Biochemist: How does a small helical protein grip a surface that is both strongly basic and studded with tyrosines? Here the lysines and arginines call for acidic partners, the aromatic rings call for close packing, and exposed backbone offers hydrogen bonds to side chains that fit. The target is a PadR family transcriptional regulator from Chloroflexota, and the binder is a 63-residue minibinder.

Target sequence: MKIESSPQLLLLGLLAREPMHGYELYQNLTSSPLGRVWYLGRSQMYKLLKELEALGYVEGRREVQENRPAKKIYHITPPGREAFLRWLETPIATPRLIRVEFLAKLFLARPLGLQTTGRVVDMQIAACRRRLSRLQEEASDEGFEHLVFRFRSGQIQAIIDWLEYCRAMLLDQGMSL
Starting binder sequence: SEEEEREIGESMDAVMAAENKEELAEVAKEYLRQVRARQRASGGPALSRETLDLIEYLRSLLQ

This is the structural model for those sequences.
Amino acid sequence: MKIESSPQLLLLGLLAREPMHGYELYQNLTSSPLGRVWYLGRSQMYKLLKELEALGYVEGRREVQENRPAKKIYHITPPGREAFLRWLETPIATPRLIRVEFLAKLFLARPLGLQTTGRVVDMQIAACRRRLSRLQEEASDEGFEHLVFRFRSGQIQAIIDWLEYCRAMLLDQGMSL
Amino acid sequence: SEEEEREIGESMDAVMAAENKEELAEVAKEYLRQVRARQRASGGPALSRETLDLIEYLRSLLQ
């Protein structure tokens, strides 16, 4: 079975940094820049963690405590890490989703290093440029279809311009975004 | 509140660690004890929506 939901991949990306209790994971999610662009409820997060355990992408390890109920520490597994990295390096096909999901990819890629983060940006730019080229080959010069073309190509060009800005920020400044 | 957020988070971590209904019952007892202690300290205000949601969730698990 494959992960089809971006929230599960966000959780994997956070756990790729270090193992965490659920409350720590929730705090990292809600207090980070991700929390400003991606809403995830507490109960939904725990449901997704259960699903990730069932897939073998996360392992919950029981931690016994004196005079308190036991707690669970979540660890990403090797298959989970592979799924996260594969997602990270797969360009987003749907222009409407790039704003939110790509920001999440940048945030999660940054701790992995400038080379990995640069590759994520470059692959997304290339995918957007291929899509723009295909639209241009299919463009109509007349009528309603030309208006549709101008709308779609304008959207993709704006996304490319923004991605070029991201790349310049990463390469020229060497700083975190 | 920050205290309420910690209570909920720790209780959910314990729910996820529980291996049977007896452990879930102990989680519920400890959580309700904490909620009651906080209410007494603050004069008995209405419970937050988040607290009510967790109580309902625990009840559903103990069915």

Structural biologist: One caution first: the structures and binding effects discussed here are all computed, and none has been measured in an experiment. In the starting model, helix 1 of the binder lies across much of the site. Its Glu10 pairs with the target's Lys71, and its Met12 packs against the target's Tyr46. Glu23, on helix 2, pairs with the target's Arg62. This starting design is the first baseline.

Biochemist: Take the middle of helix 1 first. What happens with D13Y?

Structural biologist: Predicted affinity decreases sharply, and the baseline stays as it is. Asp13 hydrogen-bonds to the backbone of the target's Gly22 and Tyr23 and to the Tyr46 side chain, and it also packs on Gly22 and Lys71. With Tyr13, the model finds no placement it can trust. A likely reason is that the bulky ring cannot replace a small, charged side chain here.

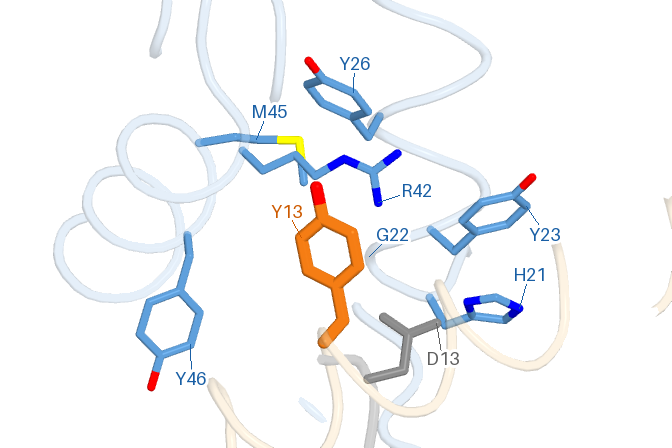
D13Y in close-up, with the old side chain gray, the new one orange and the target's residues, among them Gly22, Tyr23 and Tyr46, in blue. Dashes in these pictures mark polar contacts in a single prediction; the text follows the consensus of the predictions, so the two can differ.

Biochemist: On helix 2, how does V27M compare?

Structural biologist: The predicted effect is positive, so V27M joins the baseline. Both Val27 and Met27 pack on the target's Pro69, and the longer, flexible methionine may simply cover it better. Contacts also shift elsewhere. The binder's Leu54 now packs on the target's Ser43 and Tyr46, and the Gly9 backbone hydrogen-bonds to Arg42. In exchange, Glu5 and Ile8 let go of Arg42, and Met16 loses a backbone hydrogen bond to Lys72. The source of the gain is therefore uncertain.

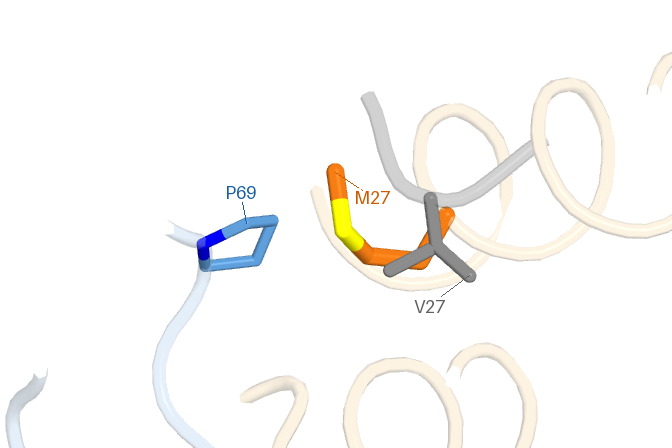
Close-up of V27M beside the target's Pro69.

Biochemist: Leu54 sits on helix 3. What does L54Y do to the new baseline?

Structural biologist: It is strongly disfavored by the calculation, and Leu54 is kept. The leucine packs on the target's Ser43 and Tyr46, whereas the tyrosine variant has no reliable modelled pose. The larger, more polar side chain probably doesn't suit a space that leucine fills.

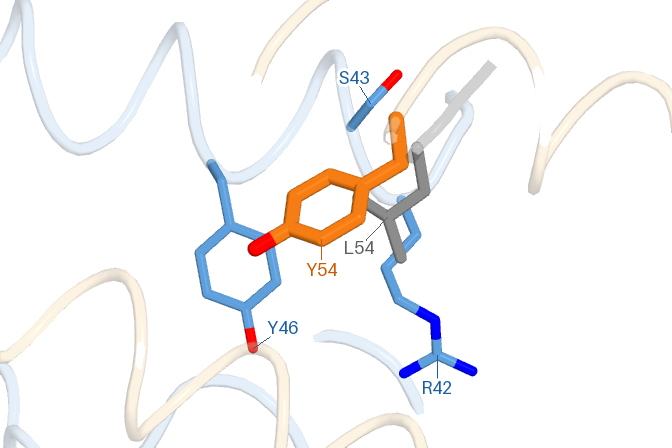
Close-up of L54Y near the target's Arg42, Ser43 and Tyr46.

Biochemist: And E19W, in the loop after helix 1?

Structural biologist: There is a large drop in predicted affinity, so the baseline doesn't change. Glu19 packs on the target's Arg62 and forms a salt bridge with it. Tryptophan has no negative charge to offer that arginine, which may be why the predicted complex loses its definition.

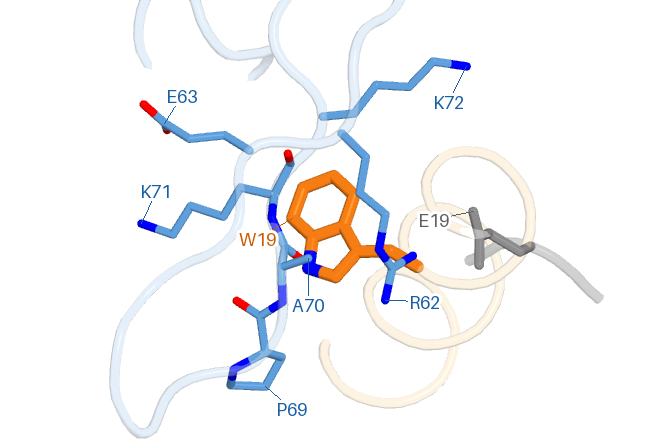
E19W laid onto the earlier design's pose, with target residues including Arg62, Pro69 and Lys71.

Biochemist: Next door in the same loop, what about A18P?

Structural biologist: The predicted effect is strongly negative, and Ala18 remains. This alanine has only marginal contact with the target's Arg62, so lost contact is a poor explanation. Proline's rigid ring restricts the backbone, and that may disturb the loop. No dependable pose is predicted for the variant.

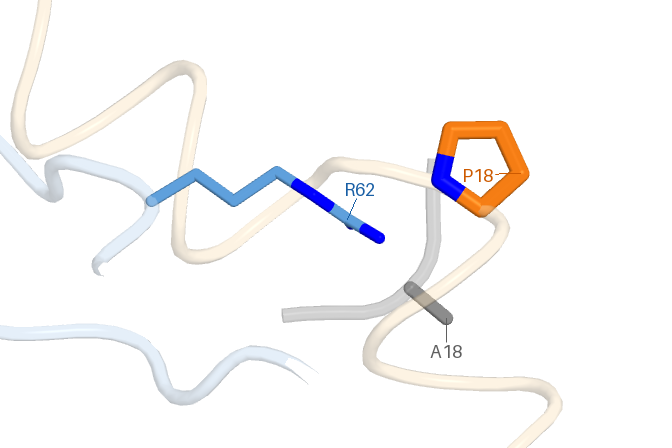
A18P laid onto the earlier design's pose, with the target's Arg62.

Biochemist: Back at position 13, how does D13W fare?

Structural biologist: Very poorly in the prediction, so Asp13 stays. In the current baseline it still hydrogen-bonds to the backbone of Gly22 and Tyr23 and to the Tyr46 side chain, all on the target. It also packs on Lys71, and its own backbone hydrogen-bonds to that of Lys72. The tryptophan variant has no convincing modelled pose. As with tyrosine, size and the missing charge are the plausible culprits.

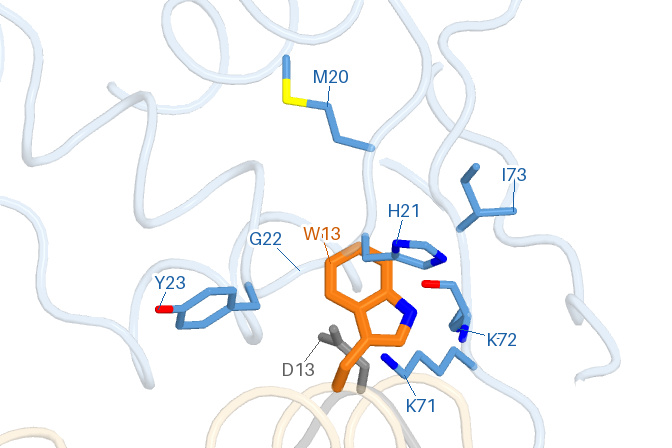
D13W laid onto the earlier design's pose, with target residues including Gly22, Tyr23 and Lys71.

Biochemist: Further along helix 3, what does Y57L change?

Structural biologist: Predicted affinity decreases by a wide margin, and the baseline keeps Tyr57. That tyrosine packs on the target's Ser43, Tyr46 and Lys47, while Leu57 reaches only Tyr46. New packing between the binder's Ala17 and the target's Ala70 doesn't make up for it. The smaller side chain, without an aromatic ring, probably covers too little of this patch.

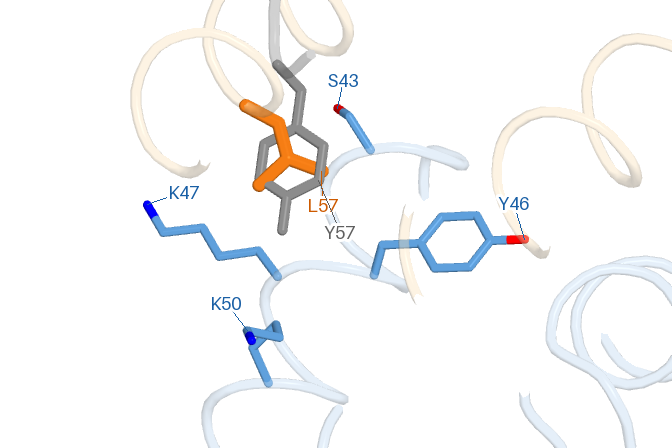
Close-up of Y57L with the target's Ser43, Tyr46, Lys47 and Lys50.

Biochemist: Near the start of helix 1, what about R6W?

Structural biologist: This one is disfavored by the calculation, though less severely, and Arg6 is retained. Arginine and tryptophan both pack on the target's Tyr23, so the listed contacts don't explain the decline. An aromatic partner for a tyrosine sounds attractive, but here it brings no predicted benefit.

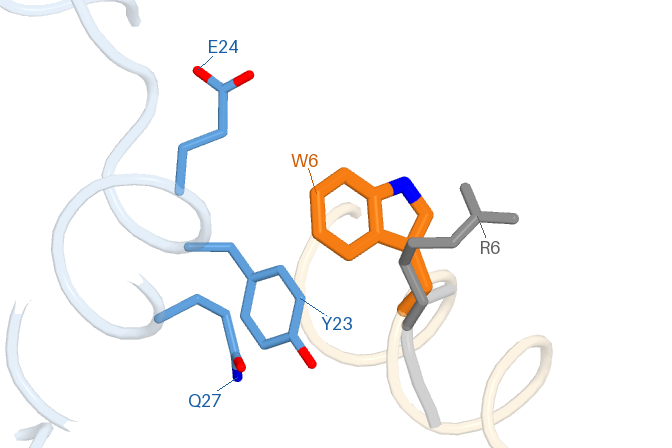
Close-up of R6W with the target's Tyr23, Glu24 and Gln27.

Biochemist: And A14L, one residue along from Asp13?

Structural biologist: Predicted affinity is essentially unchanged, so the baseline keeps Ala14. The alanine only grazes the target's Pro69 and Ala70, while the leucine packs on Pro69 and Lys71. Position 14 evidently has room for a larger side chain, but added nonpolar contact alone earns nothing in the prediction.

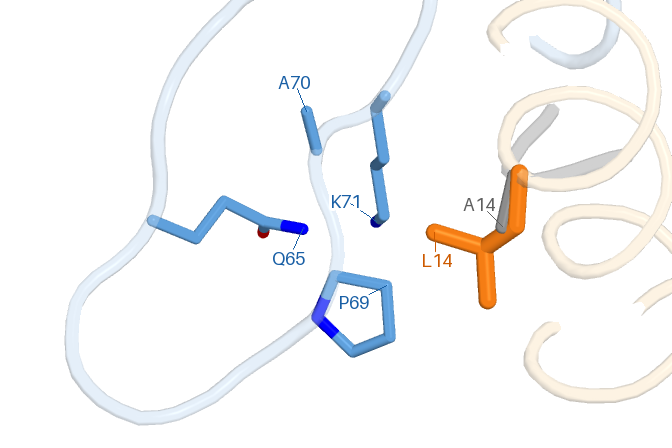
Close-up of A14L with the target's Gln65, Pro69, Ala70 and Lys71.

Biochemist: Ala17 is also on helix 1. What does A17M do?

Structural biologist: The predicted effect is negative and large, so Ala17 stays. Its backbone hydrogen-bonds to the target's Arg62, and its small side chain packs on Lys71 and Lys72. With methionine, the complex has no credible predicted pose. The extra bulk may not fit where the helix runs this close to the target.

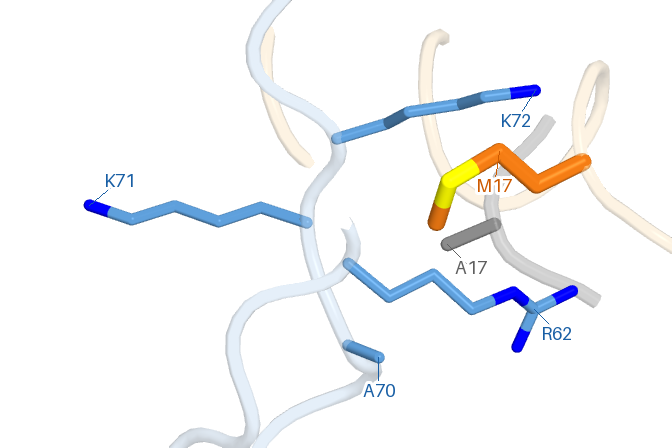
Close-up of A17M with the target's Arg62, Ala70, Lys71 and Lys72.

Biochemist: Position 13 again, now with a small polar residue: D13T?

Structural biologist: The calculation disfavors it heavily, and Asp13 is kept. Threonine is not bulky like tyrosine or tryptophan, yet the modelled pose is lost all the same. Size alone therefore can't account for the results here. Threonine can form hydrogen bonds but has no negative charge, which may matter beside the target's Lys71.

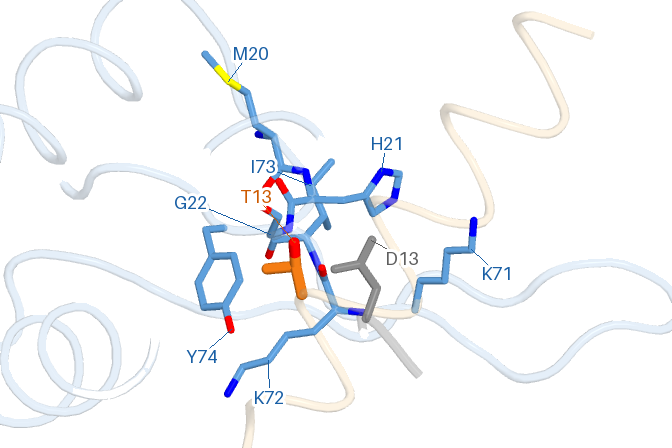
D13T laid onto the earlier design's pose, with target residues including Gly22, Lys71 and Lys72.

Biochemist: What about A17L, a differently shaped nonpolar residue at position 17?

Structural biologist: Predicted affinity again falls steeply, and the baseline is unchanged. The alanine's contacts with the target's Arg62, Lys71 and Lys72 are replaced by no pose worth trusting. Leucine and methionine differ in shape but are both much larger than alanine, which fits the idea of a tight spot.

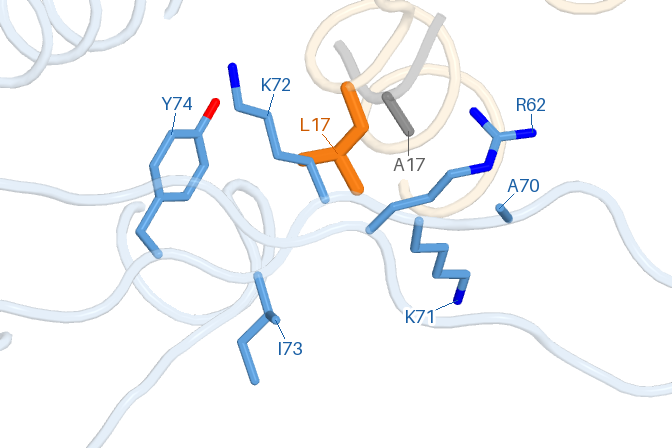
A17L laid onto the earlier design's pose, with target residues including Arg62, Lys71 and Lys72.

Biochemist: At position 50 on helix 3, how does E50N compare?

Structural biologist: It is favored by the calculation, and the baseline now carries V27M and E50N. Glu50 hydrogen-bonds to the target's Tyr26 and packs on Tyr26 and Arg42. Asn50 keeps the hydrogen bond to Tyr26 and adds one from its side chain to the backbone of Arg42. The shorter, neutral amide seems to suit this polar corner, even though it gives up a negative charge near an arginine.

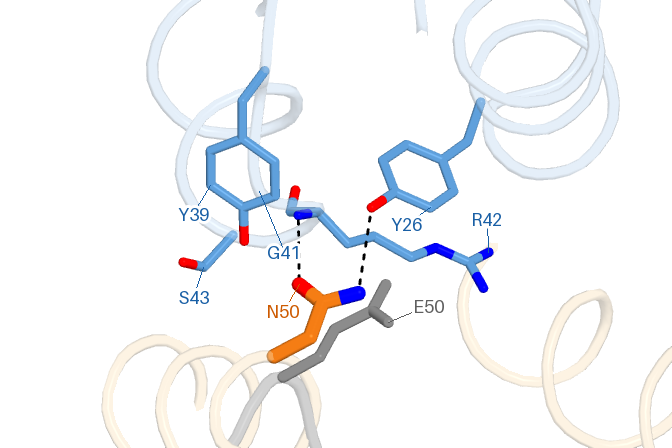
Close-up of E50N with target residues including Tyr26, Gly41 and Arg42.

Biochemist: Position 14 once more, this time with a charged residue: A14R?

Structural biologist: Predicted affinity increases, so A14R is carried forward with V27M and E50N. Where Ala14 only packs on the target's Pro69, Arg14 packs on Pro69 and Lys71 and hydrogen-bonds to Gln65 and to the backbone of Pro69. The cost is a like charge close to Arg68 and Lys71. Leucine also gains packing here without a predicted benefit, so the arginine's polar contacts are the likelier help. Other contacts appear too: the binder's Glu7 pairs with the target's Arg68, and Asp13 packs on His21 and Gly22.

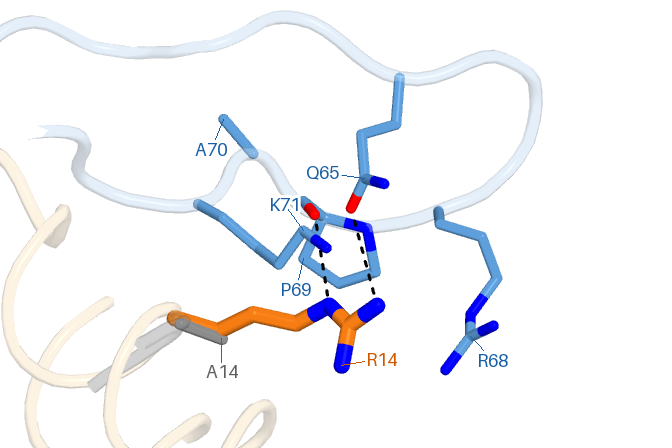
Close-up of A14R with the target's Gln65, Arg68, Pro69, Ala70 and Lys71.

Biochemist: Glu7 now has a partner. What does E7Y do?

Structural biologist: The predicted effect is strongly negative, and Glu7 stays. Its salt bridge with the target's Arg68 goes, and Tyr7 finds no lasting contact of its own. Met27 also comes off Pro69, while Glu5 and Ile8 regain contact with Arg42. The lost salt bridge is an obvious suspect, but with several contacts moving at once this variant can't settle the matter.

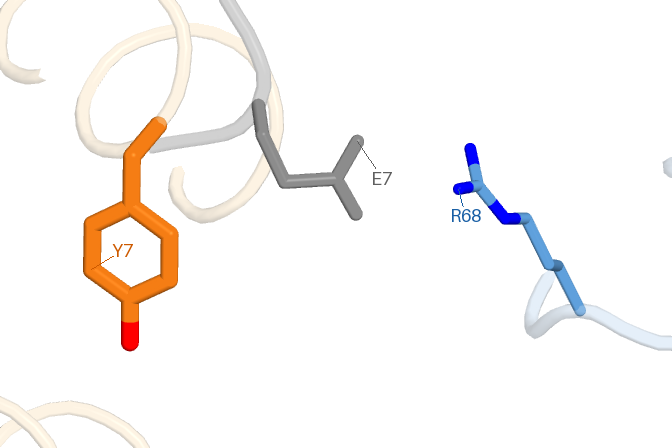
Close-up of E7Y with the target's Arg68.

Biochemist: Then D13E, which keeps the acid but lengthens the side chain?

Structural biologist: Predicted affinity decreases greatly, so the baseline still has Asp13. Surprisingly, Glu13 keeps the hydrogen bonds to the target's Tyr46 side chain and to the backbone of Gly22 and Tyr23, and it packs on even more residues. The contact list doesn't explain the loss. One possibility is that the longer side chain fits less comfortably, so a negative charge alone is not enough.

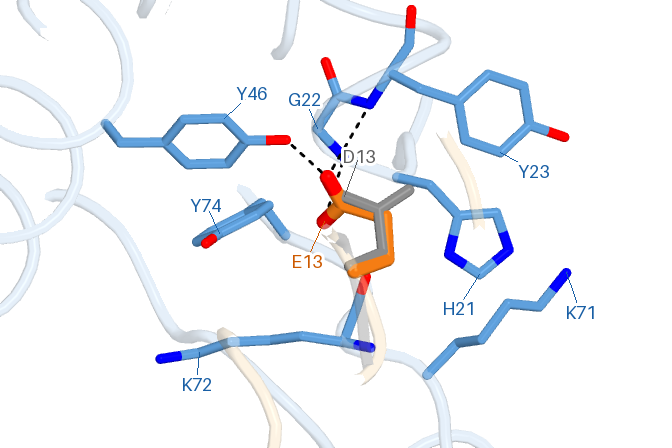
Close-up of D13E with target residues including Gly22, Tyr23, Tyr46 and Lys71.

Biochemist: And E7R, which reverses the charge at position 7?

Structural biologist: The calculation sees practically no difference, and the baseline is left alone. Arg7 makes no stable contact with the target, so the salt bridge to Arg68 is gone, along with Asp13's packing on Gly22. That salt bridge therefore seems to add little to the prediction, and its loss is not a sufficient explanation for the tyrosine result.

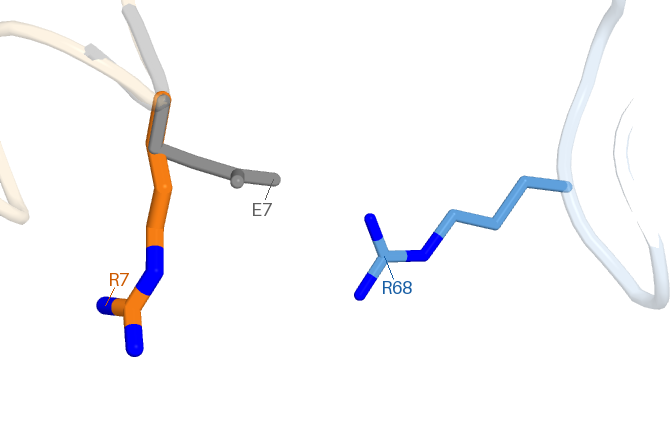
Close-up of E7R with the target's Arg68.

Biochemist: What does D13I do, with a branched nonpolar side chain?

Structural biologist: It is strongly disfavored by the calculation, and Asp13 stays in place. Isoleucine can't make the aspartate's side-chain hydrogen bonds to the target's Gly22, Tyr23 and Tyr46, and it has no charge to set beside Lys71. That probably contributes to the absence of a believable modelled pose.

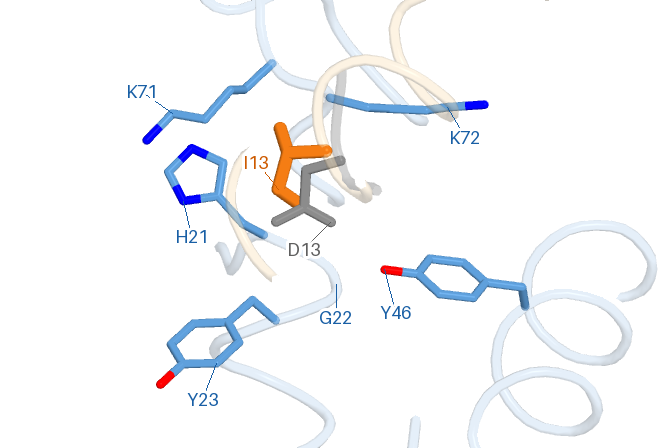
D13I laid onto the earlier design's pose, with target residues including Gly22, Tyr23, Tyr46 and Lys71.

Biochemist: Which design does that leave as the overall best?

Structural biologist: The one combining V27M, E50N and A14R. Its predicted affinity is much higher than the starting design's, and its modelled interface is confident.

Final binder sequence: SEEEEREIGESMDRVMAAENKEELAEMAKEYLRQVRARQRASGGPALSRNTLDLIEYLRSLLQ

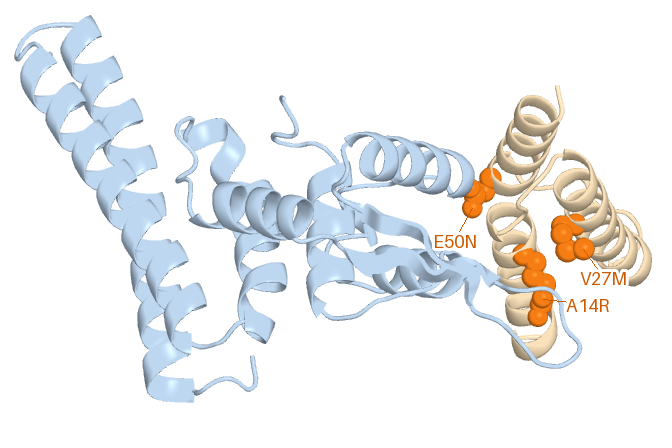
The whole final complex, with the target pale blue, the binder pale orange and the side chains that differ from the start shown as orange spheres.

Biochemist: What, then, does this target want from a binder?

Structural biologist: Above all, the predictions favor aspartate at position 13, facing the target's Gly22, Tyr23, Tyr46 and Lys71. Tyrosine, tryptophan, threonine, isoleucine and even glutamate all fare far worse, so both the acid and its short length appear to matter.

Position 17 favors a small side chain, since alanine lies close to Lys71 and Lys72 and both larger nonpolar residues fail in the model. Position 14 has more room. Arginine is favored there and leucine is neutral, which suggests that polar reach toward Gln65 and the Pro69 backbone counts for more than nonpolar bulk.

On helix 3, the predictions favor leucine at 54 and tyrosine at 57 against the patch around Ser43 and Tyr46, and asparagine at 50 for Tyr26 and the Arg42 backbone. On helix 2, methionine at 27 is preferred over valine against Pro69, though the reason is less clear because other contacts shift with it.

Among the charged positions, Glu19 beside Arg62 is better left acidic than made tryptophan. Glu10 and Glu23 pair with Lys71 and Arg62, but no variant tests them. Position 7 tolerates glutamate or arginine, so its salt bridge looks dispensable, while tyrosine is disfavored.

What to avoid is large aromatic residues placed on the strength of a nearby tyrosine or a basic surface: at positions 6, 7, 13, 19 and 54, each one tried lowers predicted affinity. Proline at 18 is also best avoided. And a full contact list is no guarantee, as D13E shows.